Reading a nanobody interface on a CreA family protein

A histidine sits on a strand of the target, a CreA family protein from Vibrio parahaemolyticus, offering both a ring to pack against and nitrogens for hydrogen bonds. A 120-residue nanobody is modelled over it and the largely hydrophobic surface nearby. However plausible they look, all structures and binding effects here are computed, not measured.

Target sequence: MIVLVKEKTSKDIKLNTLVDPEVPGVTCHVASIEADFSLADPSDSSISCRQTGEITPEMITKIDKSKSGEVVFKKSKSVFFKSMKIRRIYDPENQTLMYLSYSTKETSGSFKHSLSTVPLWGTKAYIQPTDAKIN

Starting nanobody: QVQLQESGGGLVQAGGSLRLSCAASGSTKNILLTDWDRQAPGKQRELVATILVQGFELYADSVKGRFTISRDNAKNTVYLQMNSLKPEDTAVYYCNAWAPIGPGGIKRYWGQGTQVTVSS

Predicted structure:
């Protein structure tokens, strides 16, 4: 039998699949790997968010569009959220949802972040240039 | 493509201040966020501060209240104001910018670094 070269002995390989409750056409996958038994976990993580369903204008109208956006997935009970947050920040110039994962705790002196984006292009929520001609 | 040039490093006494600059050129309108990282000899590179295109800022706990990241869009320059400097802040400081490349991808562009040395 040939599988992965080395797999941790039931240590935390954490995979979270999270649907954005305000933009349910978006699903994020967050992978984190505990480097050891230290309290510095999870010091490394990655986030990937993709359109998995319809994104409507109503959804985009309702989200926080301030420069800070809003923390999402707060209700998840995953251990991941003890030391990390995910924030949705809207970029209106590019009509793109930005999902930033970042550390809230630095037990080993490491502060981590990762970014994934979901453009609205091709969705019903995308706003085409208006009747005013853009030259 | 994005090119970054750091400046403003140097030797400073503990308790002093420096301001680092990260001047960006090339395709700068697509930058999604800019980081300052640092690496001391024999240590792993660590994130110091981040500023997103919409203005959201993050800071490492070790620098909160002492360092401030800011951006001047007219000059395409991101700054790191470093106050109350300590010997443990001694490192090479790198800026890096995150920008889209092709469909769905994000690439990080790095400067060459600027040395900050804090003497006791």
């Amino acid at each position: 039998m040939i599988v992965l070269v080395k797999e941790k002995t039931s240590k935390d390989i954490k995979l979270n699949t999270l649907v954005d409750p305000e933009v349910p056409g978006v699903t994020c996958h967050v992978a984190s790997i505990e480097a050891d038994f230290s309290l510095a976990d999870p010091s490394d993580s990655s986030i990937s968010c993709r359109q998995t369903g319809e994104i409507t204008p109503e959804m985009i109208t309702k989200i926080d569009k301030s420069k800070s956006g809003e923390v999402v997935f707060k209700k998840s009970k995953s251990v991941f959220f003890k030391s990390m947050k995910i924030r949705r920040i809207y970029d209106p110039e590019n009509q793109t949802l930005m999902y930033l994962s970042y550390s809230t705790k630095e037990t080993s002196g490491s502060f981590k972040h990762s970014l994934s984006t979901v453009p609205l292009w091709g969705t019903k929520a995308y706003i085409q240039p208006t009747d005013a001609k853009i030259n | 493509q994005v090119q970054l040039q750091e400046s403003g490093g140097g030797l400073v006494q503990a308790g002093g201040s420096l301001r680092l600059s990260c001047a960006a050129s090339g395709s700068t309108k697509n930058i999604l966020l800019t980081d300052w990282d640092r690496q001391a000899p024999g240590k792993q590179r660590e994130l110091v501060a981040t500023i997103l295109v919409q203005g959201f800022e993050l800071y490492a706990d070790s620098v909160k209240g002492r360092f401030t990241i800011s951006r001047d869009n007219a000059k395409n320059t991101v700054y790191l104001q470093m106050n109350s400097l300590k010997p443990e802040d001694t490192a090479v400081y790198y800026c890096n910018a995150w920008a889209p490349i092709g469909p769905g991808g994000i690439k990080r562009y790095w400067g060459q670094g600027t040395q900050v040395t804090v003497s006791s």

Numbering is sequential along each chain, with no antibody scheme, making that histidine target H113. Substitutions are always in the binder, and each mutant is compared with the baseline, the best design so far.

Should I prioritize P to G at position 103 when choosing binders to make? This CDR3 proline has no stable target contact.

Result: No, predicted binding falls. Glycine makes no stable contact either, so the cost may lie in a floppier loop.

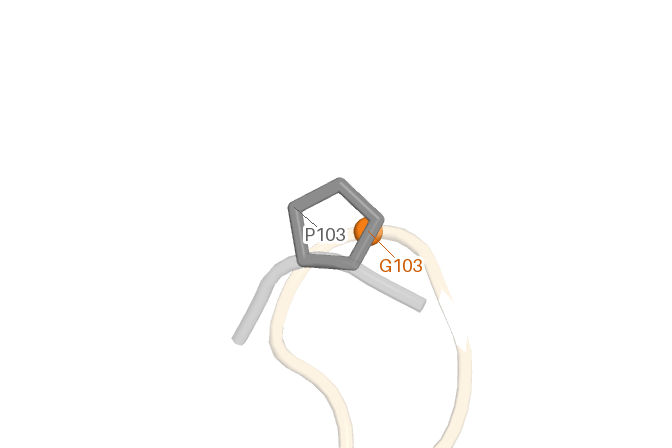
P to G at position 103, overlaid with no target residue near enough to draw; close-ups show old side chains gray, new ones orange and target residues blue. In every panel, a dashed line is a polar contact in that particular model; a bond that most other predictions lack is treated as absent in the text.

Should L to Q at position 32, G to A at 55, I to F at 106 and R to Y at 108 enter affinity maturation? Binder L32 and I106 share target L115, and L32 also meets target M98. The glycine grazes target K67, the arginine target H113.

Result: No, they seem to undermine predicted binding severely. No reliable pose emerges. A polar glutamine may suit the hydrophobic patch poorly, but no substitution is isolated.

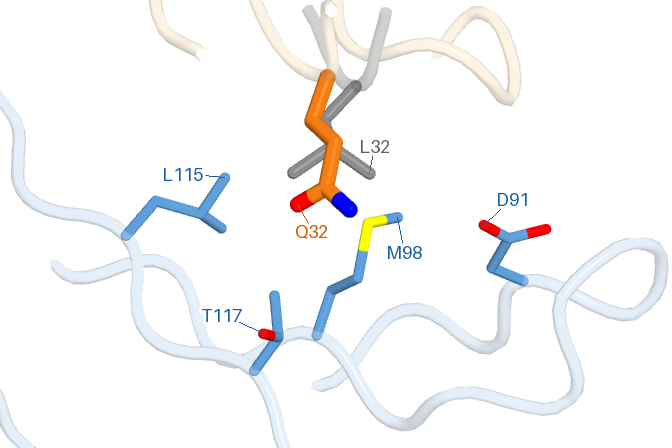
L to Q at position 32, with target M98 and L115.

Would L to F at position 32, L to I at 33, G to L at 55 and F to R at 56 be a step backward? The leucines lie by target L115 and the glycine by target K67, while the phenylalanine rests against target S68, R87, I89 and L100.

Result: Yes, predicted binding worsens greatly. The binder cannot be placed with confidence. One possible cause is the new positive charge beside target R87.

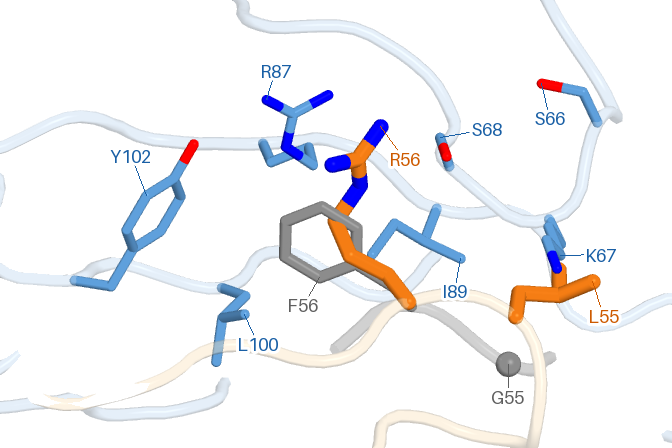
F to R at position 56 and G to L at 55, overlaid on the baseline pose near target K67, R87 and I89.

How does Q to T at position 54 change affinity? This CDR2 glutamine lies against target K67 and I89.

Result: Predicted affinity rises, and this mutant becomes the baseline. Threonine keeps both contacts and adds a hydrogen bond to the backbone of target K67. Its shorter side chain probably holds a polar group at a more useful distance.

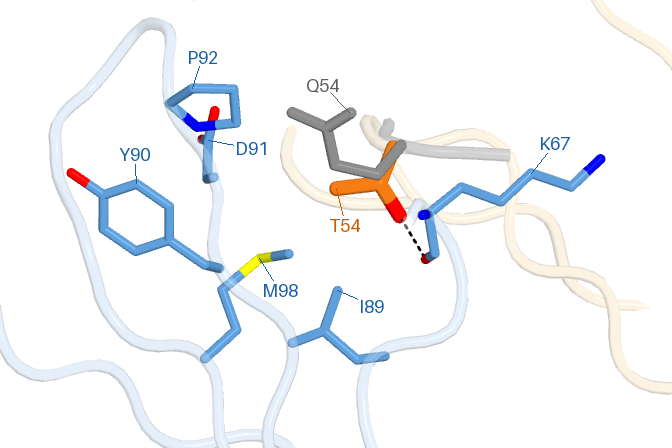
Q to T at position 54, with target K67 and I89.

Should I prioritize L to W at position 33, L to Y at 52, L to R at 58 and W to T at 98? In order, the old residues brush target L100, cover target I89 and L100, meet target Y102 and F111, and lie along target H113 to L115.

Result: No, predicted binding falls sharply. There is no dependable pose, though crowding and a charge on a hydrophobic surface are plausible causes.

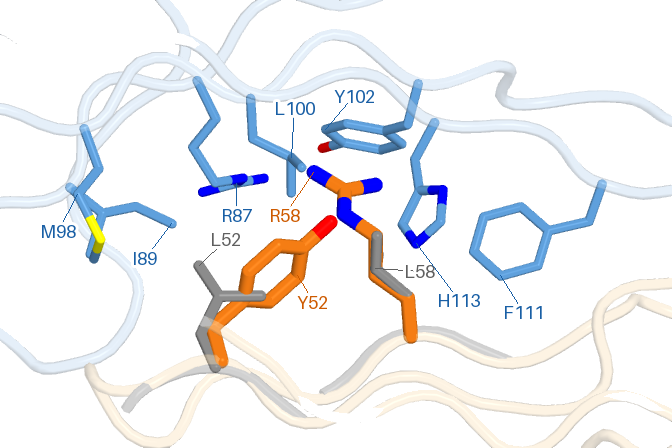
L to R at position 58 and L to Y at 52, overlaid on the baseline pose near target I89, Y102 and F111.

Should L to F at position 32, D to E at 35, T to I at 50 and W to L at 98 enter affinity maturation? The leucine touches target L115. The others contact target H113, with aspartate and threonine hydrogen-bonding to it.

Result: No, they seem to weaken modelled binding. Phenylalanine reaches target T96, M98 and T117, but glutamate loses steady contact, isoleucine only packs against target H113, and the new leucine keeps only target L115. Losing both hydrogen bonds may outweigh the added packing.

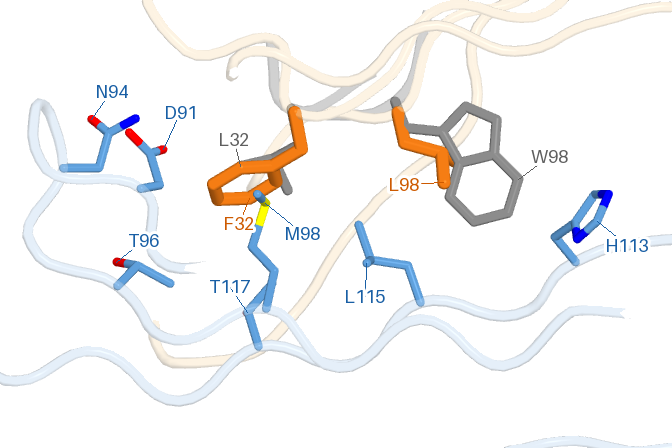
L to F at position 32 and W to L at 98, with target M98, H113 and L115.

Would L to E at position 33, T to S at 50, V to R at 53 and G to W at 55 be a step backward? The leucine skims target L100, H113 and L115, and the threonine bonds to that histidine. The valine meets target M98, and the glycine grazes target K67.

Result: Yes, a large one in predicted binding. The pose is uncertain. Burying glutamate near the target's leucines could contribute.

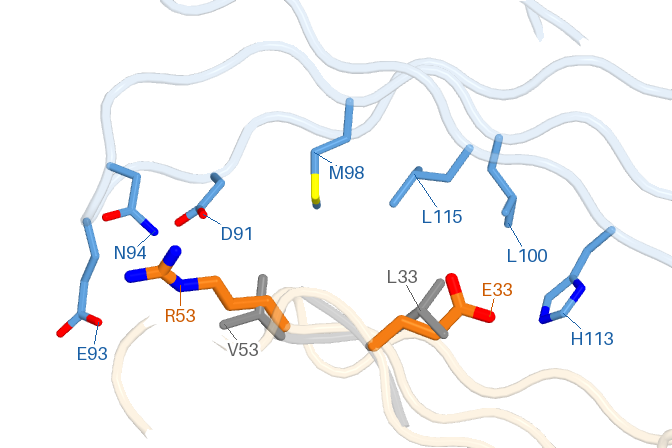
L to E at position 33 and V to R at 53, overlaid on the baseline pose near target M98, L100 and L115.

How does L to M at position 33 change affinity? This CDR1 leucine only just reaches target L100, H113 and L115.

Result: Predicted affinity is about the same, so the baseline stays. Flexible methionine packs against all three, but binder A60 loses target F111, perhaps offsetting the gain.

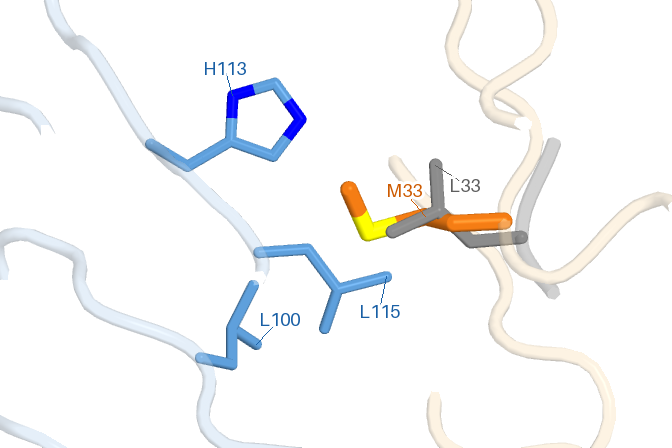
L to M at position 33, with target L100, H113 and L115.

Should I prioritize L to I at position 32, L to M at 52, F to I at 56 and R to K at 108? Binder L32 touches target L115, binder L52 and F56 share target I89 and L100, and the arginine brushes target H113.

Result: No, expected binding drops steeply. No trustworthy pose remains. These substitutions preserve hydrophobicity or charge, suggesting that shape also matters.

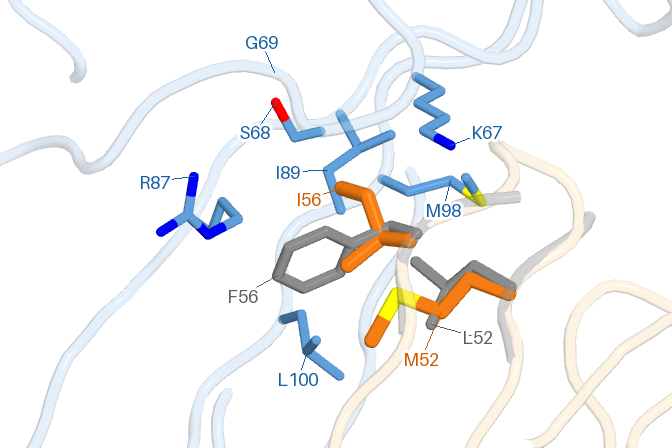
F to I at position 56 and L to M at 52, overlaid on the baseline pose near target R87, I89 and L100.

Should K to I at position 29, D to H at 35, V to K at 53 and Y to F at 59 enter affinity maturation? Binder K29 has no steady partner, the aspartate bonds to target H113, the valine meets target M98, and the tyrosine grazes target F111.

Result: No, computed binding suffers. Binder K53 forms salt bridges with target D91 and E93, and binder H35 keeps the hydrogen bond. However, the pose shifts, parting binder L47, T50 and L52 from target F111, H113 and L100, respectively. That loss probably outweighs the new contacts.

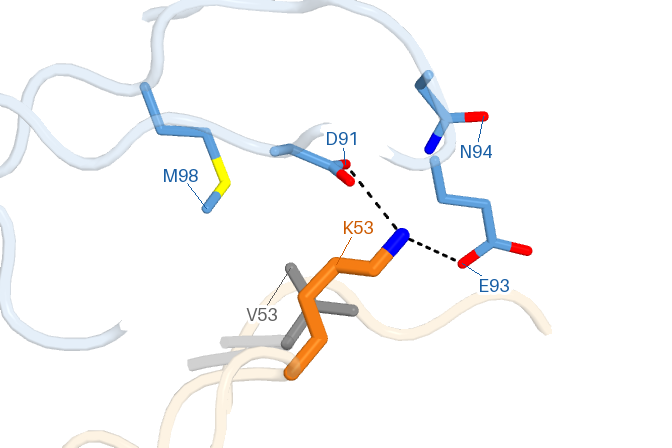
V to K at position 53, with target D91, E93 and M98.

Would F to A at position 56 be a step backward? This CDR2 ring spans target S68, R87, I89 and L100.

Result: Yes, predicted binding is far worse. Alanine retains only target S68, and binder L52 loses target L100. The ring apparently both covers the surface and supports its neighbour.

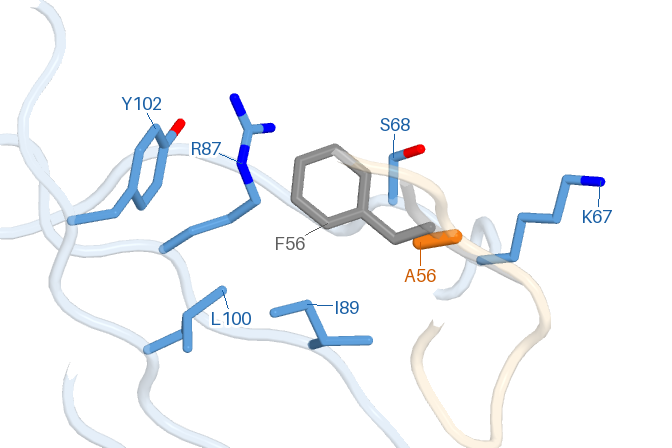
F to A at position 56, with target S68, R87, I89 and L100.

How do T to V at position 34, W to T at 98, A to V at 99 and P to G at 103 change affinity? Only the tryptophan has steady contacts, along target H113, S114 and L115.

Result: Predicted affinity hardly moves, and the baseline stays. Binder T98 merely grazes target L115 and binder I106 loses it, while binder L33 gains target H113. The tryptophan seems dispensable in this combination. The contacts do not clearly explain why glycine 103 is tolerated here.

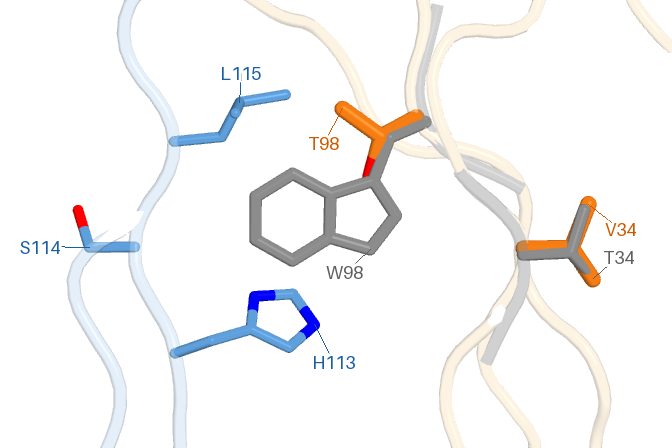
W to T at position 98 and T to V at 34, with target H113, S114 and L115.

Should I prioritize L to N at position 52? This CDR2 leucine sits against target I89 and L100.

Result: No, predicted binding falls heavily, leaving no convincing pose. Asparagine is similar in size, so its polar amide is the likely mismatch with these nonpolar partners.

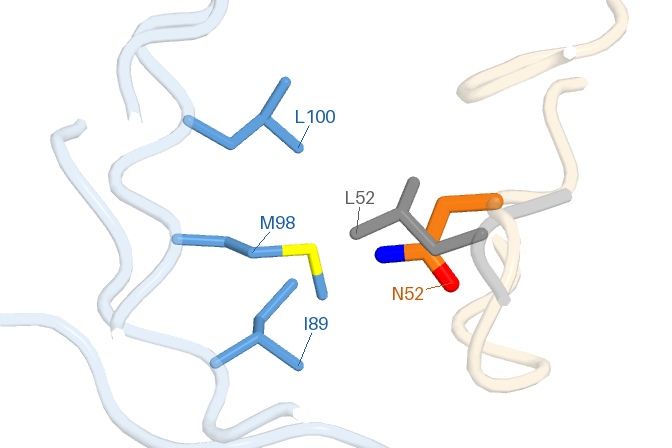
L to N at position 52, with target I89, M98 and L100.

Should L to S at position 33 enter affinity maturation? The leucine lightly touches target L100, H113 and L115.

Result: No, it seems to undermine predicted binding badly. Serine only grazes target L115, and binder L32, T50 and L52 each lose packing. Since methionine is tolerated, hydrophobic bulk here probably supports the surrounding interface.

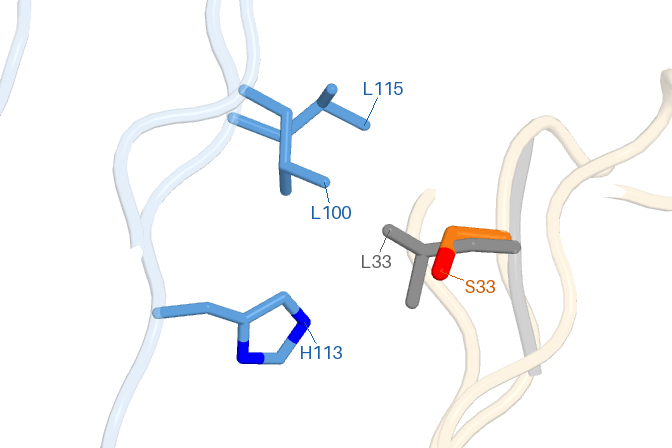
L to S at position 33, with target L100, H113 and L115.

Would T to Q at position 50 be a step backward? This CDR2 threonine packs against target H113 and hydrogen-bonds to it.

Result: Yes, modelled binding worsens greatly, with no reliable placement. Glutamine can also hydrogen-bond, but may be too long for this space.

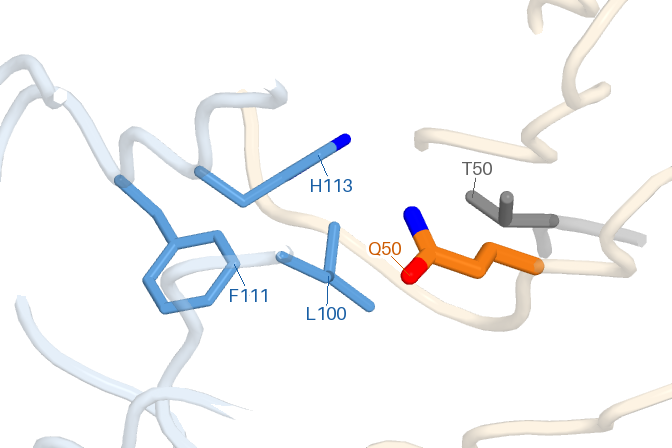
T to Q at position 50, with target L100, F111 and H113.

How do N to R at position 30, L to M at 33, A to V at 99 and P to L at 100 change affinity? Binder L33 skims target L100, H113 and L115, and the others lack steady contacts.

Result: Predicted affinity rises, and all four are carried forward. Arginine hydrogen-bonds to target N94, which the new leucine also touches. Methionine packs against target L100, H113 and L115, while valine has no steady partner. Binder G104 gains a backbone hydrogen bond to target T117, and binder I106 packs there too. Methionine alone is neutral, so the wider footprint may explain the gain, though no single substitution can be credited.

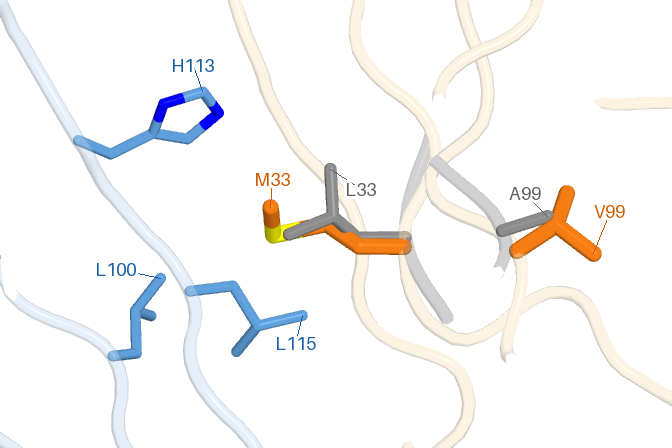
L to M at position 33 and A to V at 99, with target L100, H113 and L115.

This mutant is the best overall and is predicted to bind far better than the start. It carries binder R30, M33, T54, V99 and L100.

Final nanobody: QVQLQESGGGLVQAGGSLRLSCAASGSTKRILMTDWDRQAPGKQRELVATILVTGFELYADSVKGRFTISRDNAKNTVYLQMNSLKPEDTAVYYCNAWVLIGPGGIKRYWGQGTQVTVSS

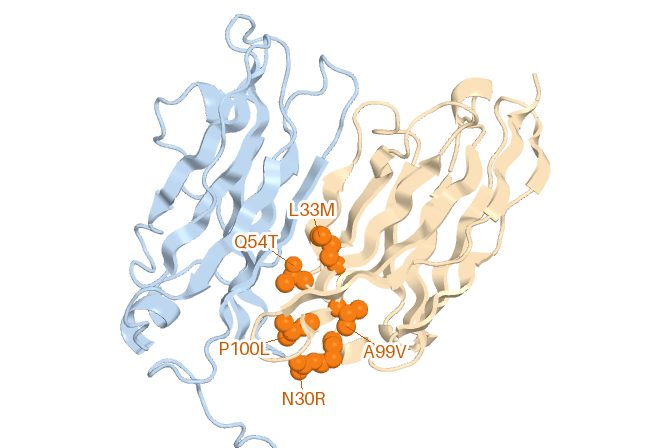
The final complex, target pale blue and binder pale orange, with side chains that differ from the start as orange spheres.

What does this target want from a binder? The predictions favor leucine at 52 and phenylalanine at 56 over target I89 and L100, backed by leucine or methionine at 33. They favor short polar side chains beside target H113, threonine at 50 and, less certainly, aspartate at 35. Leucines at 32 and 58 extend the hydrophobic cover, though neither is tested alone.

At the edges, they favor threonine at 54 for the backbone of target K67, and loops that reach target N94 and T117. They disfavor small or polar replacements in the hydrophobic centre, a longer side chain at 50, and salt bridges gained at the expense of central packing.